# Design review: a minibinder for an HTH LysR-type domain-containing protein

The target is an HTH LysR-type domain-containing protein, possibly just one domain of it.

Target sequence: MEIRWLEDFLALARTRHFSRAAEEQNVTQPTFSRRIKLLEEEMGTTLINRQTLPLSLTPAGEAFLGMCHDVTRRVEVARQRLAQMAEEQAGQLRLGAPQGLLTSFLPHWLANWESPPPLVPYLRATAWLMGDYFHALASGEIDIAICYWPVSGSPLELANDETEYVVLGRERFMPVCLPNDKGNPRFALDNGKSGPLPLIAYHPRGMIDAAIRAHLDRLGDCPTLTVLNESIQSGNIRELVMLGYGLGWLPERSLGNALTNGELVPAGHQRWNVEFEIRLYRHLSTGRASVDDAWQQIREHCRDSGMTE

Starting binder sequence: DEARRARRRRLRSVFRWMLNIAAEQGRISEEEKEEFMDEFDRRADSGEGDPDEVLERLLQRVFQ

In silico complex, binder last:
């Protein structure tokens, strides 16, 4: 059995078409099909139901999919760790960042530096949950992590005891939705007589969802919210809100002209907003001098720039 | 004014840097990197949008 057969299987499961999967794997369809057949022979069972349109996995194929993800991920982590040995010699820092901060905050923060620290975004981390960042810090998979941290405190228990942080800035998450024909919110939080409101939510095990729910609990008068969809990424939530499926909390920084143009409206008064710090974390037991040096530069920059609140 | 143009140039430089990282890590091709750079320049030069908003939306597509 070869690792590339597992990668072929993942490509087939994702695309559901032999020709598309073969193209992704840079091989001919006959070669690709032969590799899938060899994998099935090695596993001693069929993994693909070829008689459905689009093609589907057998029950054995569904069970095998999880193992393929685990094995290929472990191989990639090992390969990245070996490449990191050269990067560590060059003094580069791997940054774990959720997509929202990577796209809406980090570019502006870096643009304020004359000579920024040697950060390299670790793009595998863009869809991680908060606990994953702290575990990756502890294991050395990343050197620093940027995250949203509720001003009211974390409602989650996290493995962050052996860490320190600096505050890079603040972010306000606002509930927004499409307007109705009269320019009022289609889904209004301040209308106590309204029925269940459709919510486009963050992942239920994520920090942002937990902070929003804790805030709503403290307010005590939120209408019933029915979750229609969940996403780790605020961009996906924004797209569904823009299509009119529901209301969602979005970072104010990402709303831009949509609010001023009336494409989106607040779903309620400012009391429904949730306040976050933007924190940068490191693990205290990381003994690399380049990380210590960059961390000190960042702390001094934050002090001199007045970015902390 | 001049301060706004200087900020736009710095944002463009950061965008190119982030696209280089995305290409090096296999998220996008070198051809896609150039297409994203061309789109940023077109939208920023036309004045049809806030460069900060254009940057964010393009990065969301890159890292999606």
């Amino acid at each position: 059995m070869e690792i590339r057969w597992l990668e072929d299987f993942l490509a087939l499961a994702r695309t559901r078409h032999f020709s598309r999967a073969a193209e992704e794997q840079n091989v001919t369809q006959p070669t690709f099909s032969r590799r899938i057949k060899l994998l099935e022979e090695e596993m001693g069972t069929t993994l693909i139901n070829r008689q459905t349109l689009p093609l589907s996995l057998t029950p054995a194929g569904e069970a095998f999919l999880g193992m393929c993800h685990d094995v290929t991920r472990r191989v990639e982590v090992a390969r990245q760790r070996l490449a990191q040995m050269a990067e560590e010699q060059a003094g580069q820092l791997r940054l774990g960042a959720p997509q929202g901060l990577l796209t809406s905050f980090l570019p502006h923060w870096l643009a304020n530096w004359e000579s920024p620290p040697p950060l390299v975004p670790y793009l595998r981390a863009t869809a991680w949950l908060m606990g994953d960042y702290f575990h990756a810090l502890a294991s050395g998979e990343i050197d620093i992590a940027i995250c949203y941290w509720p001003v009211s405190g974390s409602p989650l228990e996290l493995a962050n005891d052996e860490t320190e942080y600096v505050v890079l800035g603040r972010e306000r998450f606002m509930p927004v939705c499409l307007p109705n024909d009269k320019g009022n919110p289609r889904f209004a939080l301040d209308n106590g007589k309204s029925g269940p409101l459709p919510l486009i939510a963050y992942h239920p095990r994520g920090m942002i969802d937990a902070a929003i729910r804790a805030h709503l609990d403290r307010l005590g008068d939120c209408p019933t919210l029915t979750v229609l969809n969940e996403s780790i990424q605020s961009g996906n939530i924004r797209e569904l809100v823009m299509l009119g499926y529901g209301l969602g909390w979005l970072p104010e920084r990402s709303l831009g002209n949509a609010l001023t143009n009336g494409e989106l409206v607040p779903a309620g008064h400012q009391r429904w907003n949730v306040e976050f710090e933007i924190r940068l974390y490191r693990h205290l037991s990381t003994g690399r001098a380049s990380v210590d040096d960059a961390w000190q530069q960042i702390r001094e920059h934050c002090r001199d720039s007045g970015m902390t609140e | 004014d001049e301060a706004r143009r200087a900020r736009r140039r710095r944002l463009r430089s950061v965008f190119r840097w982030m696209l280089n990282i995305a290409a090096e890590q296999g998220r996008i091709s070198e051809e896609e990197k150039e297409e994203f750079m061309d789109e940023f320049d077109r939208r920023a030069d036309s004045g049809e949008g806030d460069p900060d908003e254009v940057l964010e939306r393009l990065l969301q597509r890159v890292f999606q």

Every structure described here, and every gain, loss or neutral result, is a computational estimate rather than a measurement.

## Step 1: R27E

As a result of R27E, predicted affinity holds. Arg27, in a binder loop, rests against the target's Leu123 and hydrogen-bonds to its backbone. Glutamate keeps the packing but loses the bond, while binder Ile21 picks up target Val120. Neither the bond nor the positive charge appears essential. The starting design remains the current lead.

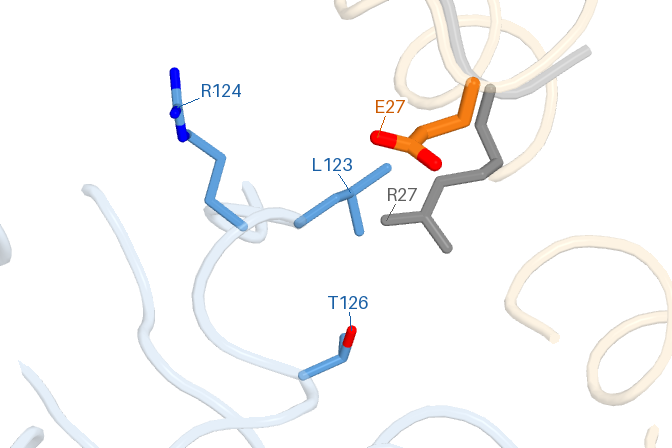
R27E near Leu123, Arg124 and Thr126, with the old side chain in gray, the new one in orange and target residues in blue. Here and below, any dashes link polar atoms that lie close in one sampled model; only those that persist from model to model count as bonds in the text.

## Step 2: V14R

Introduced into the current lead, V14R produces a large predicted loss in binding. Val14, on the binder's first helix, sits against the target's Pro107, Leu110 and Ala111. With arginine there, the binder cannot be placed reliably, so the new contacts are unknown. A long, charged side chain probably fits this nonpolar patch poorly and is costly to shield from water. Valine stays.

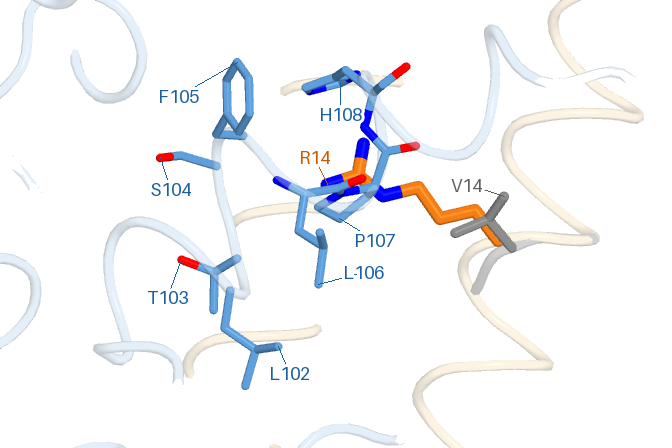
V14R laid onto the earlier design's pose, with target residues Leu102 through His108.

## Step 3: E53L

The next change is E53L, and predicted affinity is maintained. Glu53, on the binder's third helix, hydrogen-bonds to target Asn257. Leucine cannot make that bond and lies against target Gly256 instead, while binder Asp52 loses its hydrogen bond to target His108. These polar contacts seem dispensable or readily offset. The change is not kept.

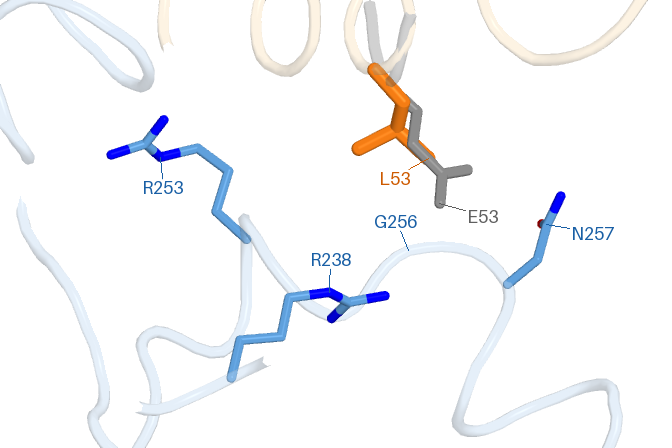
E53L with target Arg238, Arg253, Gly256 and Asn257.

## Step 4: L11M

In silico, the L11M variant's affinity is on par with the current lead. Leu11, on the first helix, touches target Ala111, and the longer, more flexible methionine also reaches Pro107 and His108. Binder Glu53 gains a hydrogen bond to the backbone of target Asn257, while binder Asp52 loses its bond to His108. The wider reach brings no net benefit, and leucine stays.

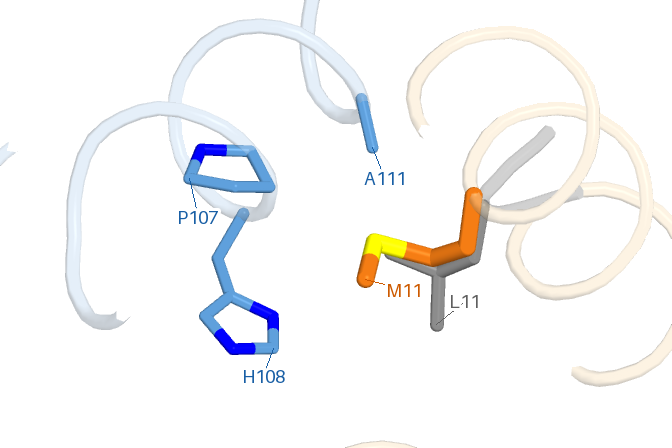
L11M with target Pro107, His108 and Ala111.

## Step 5: F63L

With F63L adopted, the target is predicted to be held more tightly. Phe63, near the end of the binder's third helix, meets target Gln99, Leu102, Thr103 and Leu123. Leucine keeps all but Thr103. Binder Met18 shifts from target Leu102 and Pro107 to Pro121, and binder Glu53 settles against target Asn257.

A smaller aliphatic side chain may suit this largely nonpolar site better than a rigid ring, letting the helices seat differently. This variant becomes the current lead.

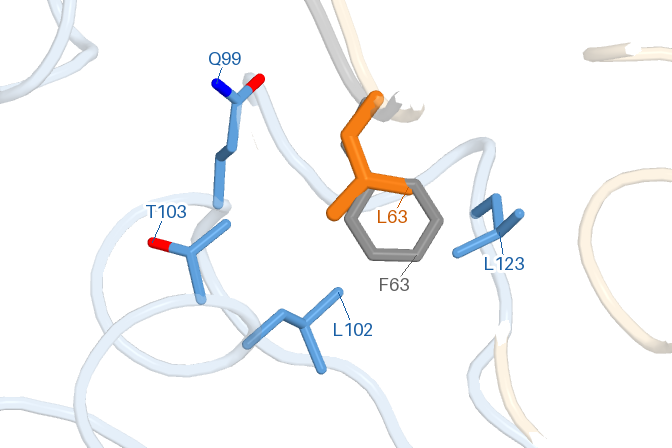
F63L with target Gln99, Leu102, Thr103 and Leu123.

## Step 6: R57E

Here R57E is examined, and predicted binding is essentially unaffected. Arg57, on the third helix, lies close to the target's Arg238, pairing like charges. Glutamate removes that apparent repulsion but forms no lasting target contact, not even a salt bridge. Water may already screen the arginines from each other. The change is set aside.

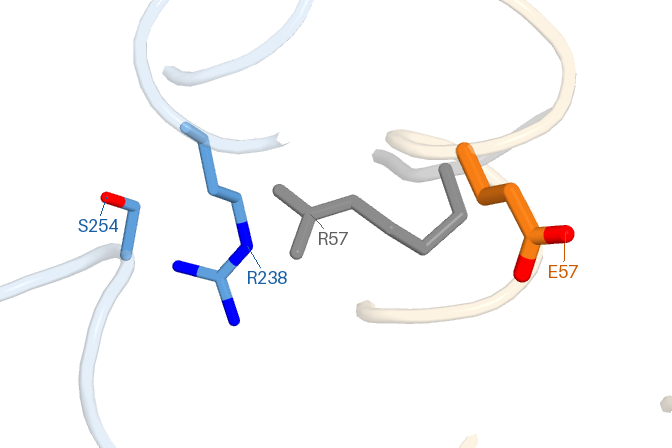
R57E with target Arg238 and Ser254.

## Step 7: E56D

As a result of E56D, computed affinity stays about level. Glu56, on the third helix, lies against target Thr103 and Ser104. Aspartate carries the same charge on a shorter side chain, and it keeps Ser104, gives up Thr103 and hydrogen-bonds to target His108. The exchange looks roughly even, and glutamate is retained.

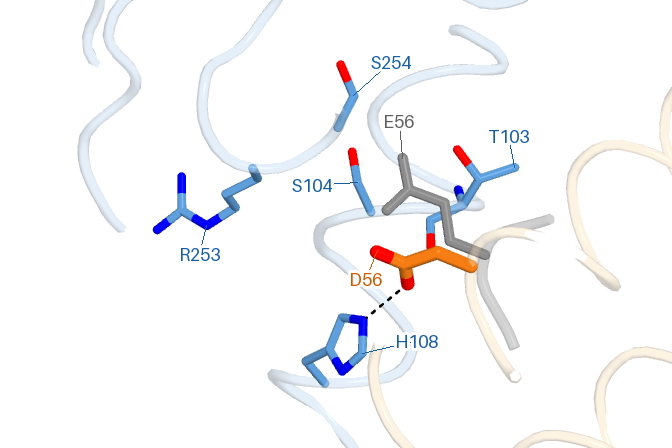
E56D with target Thr103, Ser104, His108, Arg253 and Ser254.

## Step 8: W17N

Introduced into the current lead, W17N produces a predicted gain in binding. Trp17, on the first helix, covers target Leu110 and Pro121, whereas asparagine makes no persistent target contact. Earlier in that helix, Arg10 gains a hydrogen bond to the backbone of target Trp113, and Leu11 gains target Pro107 and Ala111. Later in it, Met18 loses target Pro121 and Ile21 loses target Leu123.

Asparagine's own contacts cannot explain the gain. One possibility is that the bulky indole ring keeps the early part of the helix from settling onto the target. W17N joins F63L in the current lead.

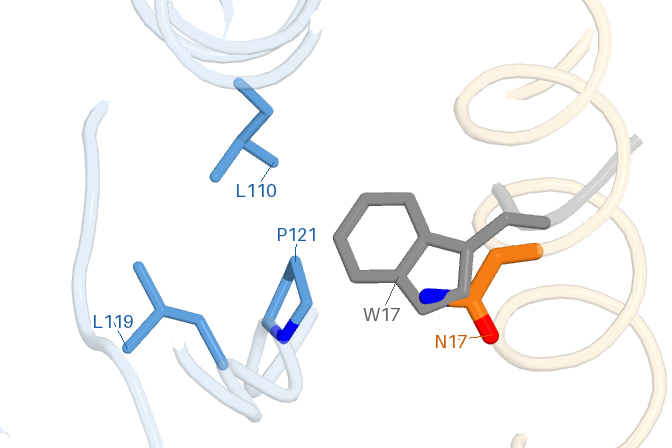
W17N with target Leu110, Leu119 and Pro121.

## Step 9: R10K

R10K follows, with predicted affinity maintained. Arg10, on the first helix, touches target Ala111 and hydrogen-bonds to the backbone of Ala111 and Trp113. Lysine keeps the Ala111 contact and trades those bonds for a salt bridge with target Glu114. Among other shifts, binder Asp52 bonds to target His108 and binder Leu11 leaves target Pro107. Either flexible, positive side chain seems able to find partners here. Arginine stays.

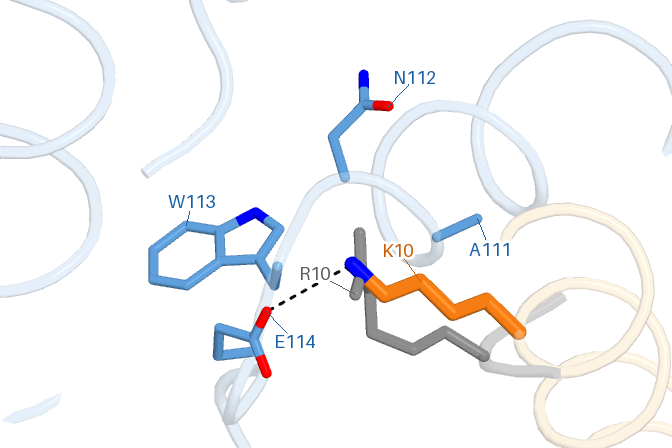
R10K with target Ala111, Asn112, Trp113 and Glu114.

## Step 10: V14I

In silico, the V14I variant's affinity roughly matches the current lead. Binder Val14 now contacts target Pro107 and Leu110, and isoleucine adds Ala111. Binder Met18 regains target Pro121, but binder Leu11 loses Pro107 and His108, and binder Glu53 loses its bond to the backbone of target Asn257. The patch accepts a slightly larger hydrophobic residue, apparently at its neighbor's expense. Valine is retained.

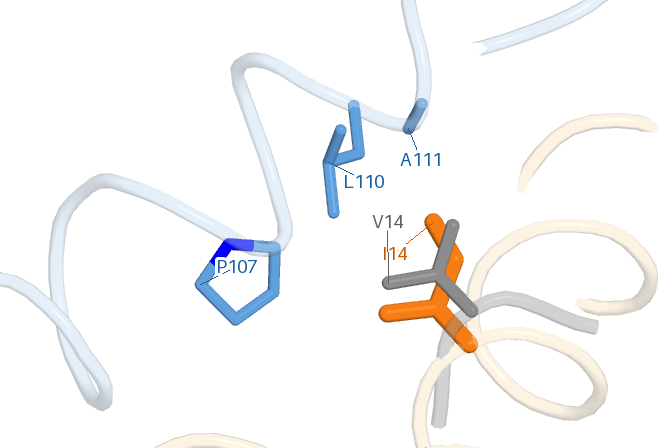
V14I with target Pro107, Leu110 and Ala111.

## Step 11: L55V

With L55V adopted, the target is expected to be held more tightly. On the third helix, both leucine and valine rest against target Pro107, so the differences lie elsewhere. Binder Arg7 gains a hydrogen bond to target His108, binder Glu56 gains one to target Ser254, and binder Arg57 comes against target Arg238. Binder Leu11 and Asp52 no longer lean on His108.

The shorter valine may let the binder sit closer while preserving the nonpolar contact with proline. L55V is carried into the current lead.

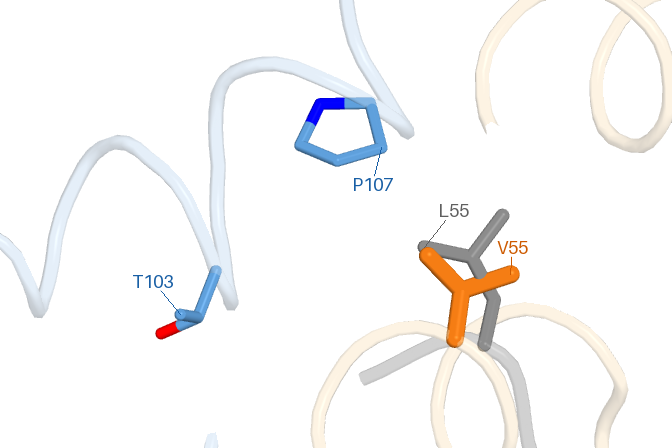
L55V with target Thr103 and Pro107.

## Step 12: R27V

Here R27V is examined, and modelled binding is largely unaffected. Like glutamate before it, valine in this binder loop keeps the contact with target Leu123 and drops the hydrogen bond to its backbone. Positive, negative and nonpolar side chains thus fare alike, which suggests that any contribution comes from simple packing. The current lead keeps arginine.

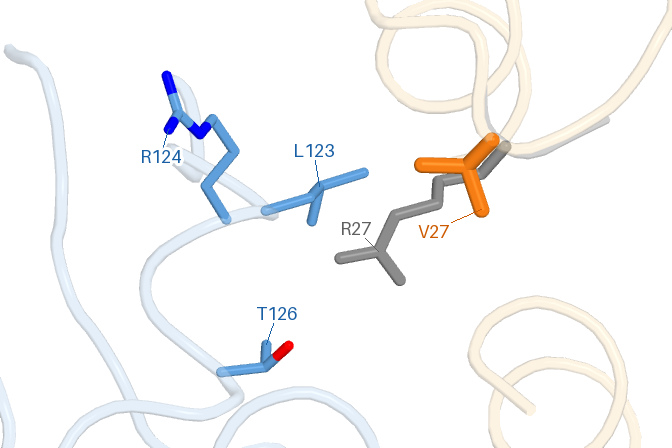
R27V with target Leu123, Arg124 and Thr126.

## Step 13: R57E

As a result of R57E, now made in the updated lead, predicted affinity again holds. Binder Arg57 at this point touches the like-charged target Arg238 and hydrogen-bonds to the backbone of target Ser254. Glutamate gives up these contacts without finding a stable partner. Relief from repulsion may cancel the lost bond, or both may matter little. Arginine stays.

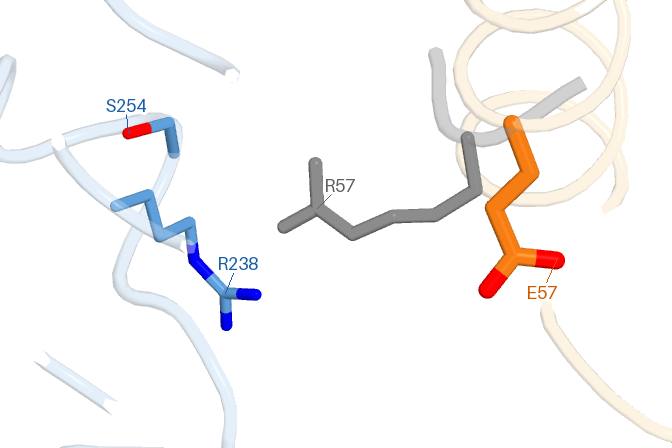
R57E with target Arg238 and Ser254.

## Step 14: I21A

Introduced into the current lead, I21A produces no net change in predicted binding. Ile21, on the first helix, lies against target Val120 and Pro121. Alanine only grazes these and Leu123, and binder Glu56 loses its hydrogen bond to target Ser254. Hydrophobic bulk against this target strand therefore seems to contribute little. The change is not adopted.

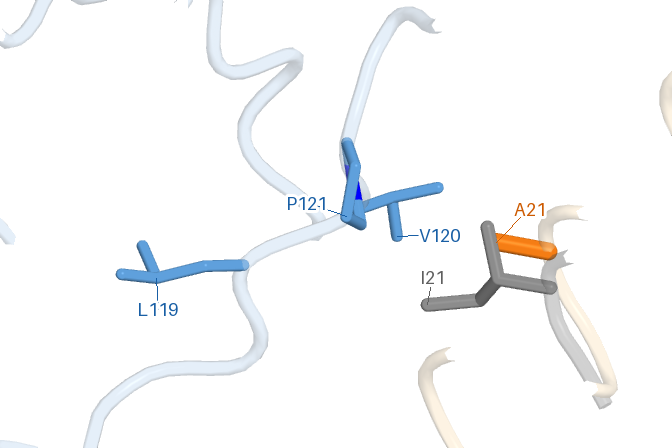
I21A with target Leu119, Val120 and Pro121.

## Step 15: D1S

Next comes D1S, and predicted affinity is maintained. Neither aspartate nor serine at the binder's N-terminus makes lasting contact with the target, so removing the negative charge has no evident interaction to affect. The current lead is unchanged.

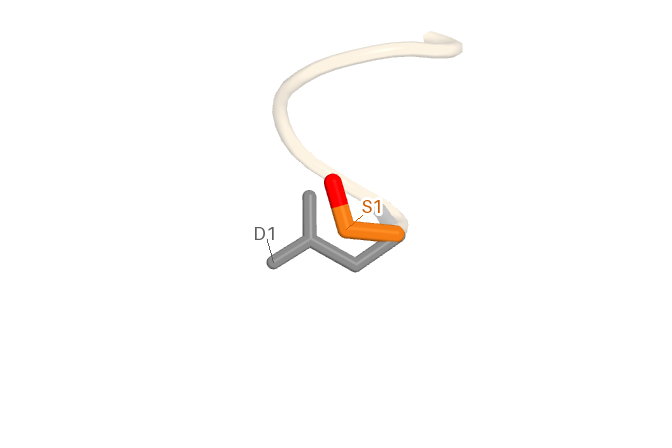
D1S, with no target residue close enough to be drawn.

## Step 16: R10Y

In silico, the R10Y variant's affinity declines sharply relative to the current lead. Binder Arg10 hydrogen-bonds to the backbone of target Ala111, and with tyrosine in its place no dependable bound arrangement emerges. Losing that bond is unlikely to be the whole cause, since lysine also loses it and is tolerated. More plausibly, the site needs a positive charge or cannot accommodate a rigid ring. Arginine stays.

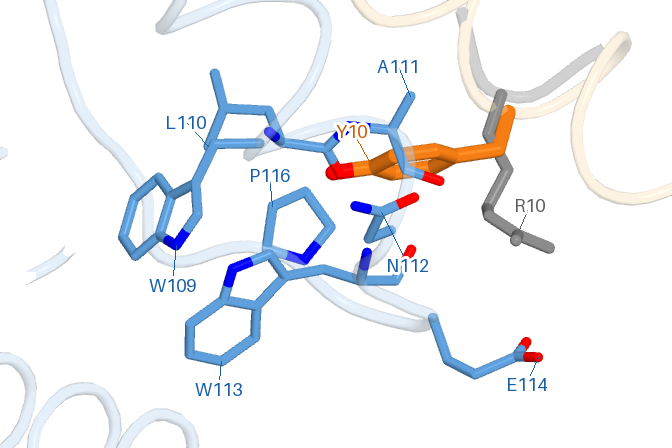
R10Y laid onto the earlier design's pose, with target residues Trp109 through Glu114 and Pro116.

## The resulting design

The best design overall carries F63L, W17N and L55V. Its predicted binding is far better than that of the starting design, and its interface is modelled with confidence.

Final sequence: DEARRARRRRLRSVFRNMLNIAAEQGRISEEEKEEFMDEFDRRADSGEGDPDEVVERLLQRVLQ

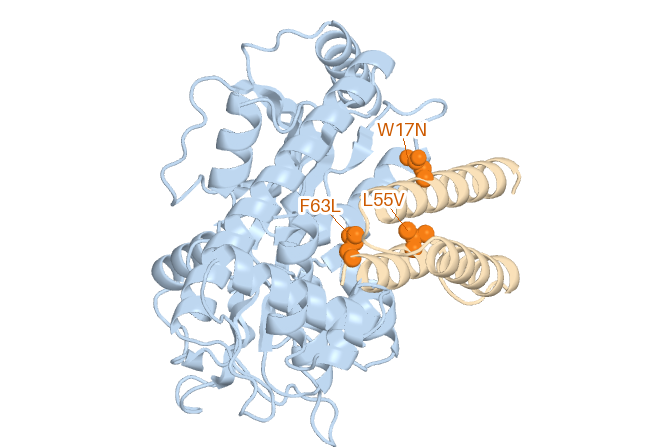
The whole final complex, with the target in pale blue, the binder in pale orange and the side chains that differ from the start as orange spheres.

## What this target wants from a binder

The predictions favor a pair of helices presenting moderately sized aliphatic side chains to the target surface from Leu102 to Ala111. Binder Leu11, Val14, Met18 and Val55 gather around target Pro107, Leu59 and Gln60 meet target Thr103, and Leu63 lies against target Gln99, Leu102 and Leu123. Position 14 takes valine or isoleucine, and position 11 leucine or methionine. Valine is preferred to leucine at 55, leucine to phenylalanine at 63, and asparagine to tryptophan at 17. Each predicted gain comes from a smaller side chain and coincides with shifts in other contacts, although trimming positions 21 and 56 brings no benefit.

Around this core, the predictions favor a flexible, positive residue at binder position 10, either arginine or lysine, near target Ala111 through Glu114. Binder Arg7 hydrogen-bonds to target His108 and Asn112, and binder Gln25 to the backbone of target Pro121 and Leu123, though neither position is tested. Positions 1, 21, 27, 53, 56 and 57 tolerate the substitutions tried, and a new hydrogen bond or a reversed charge does not by itself improve predicted binding.

The changes to avoid, on these predictions, are arginine in the nonpolar patch at binder position 14 and tyrosine at position 10, with a milder penalty for restoring the bulkier residues at 17, 55 and 63.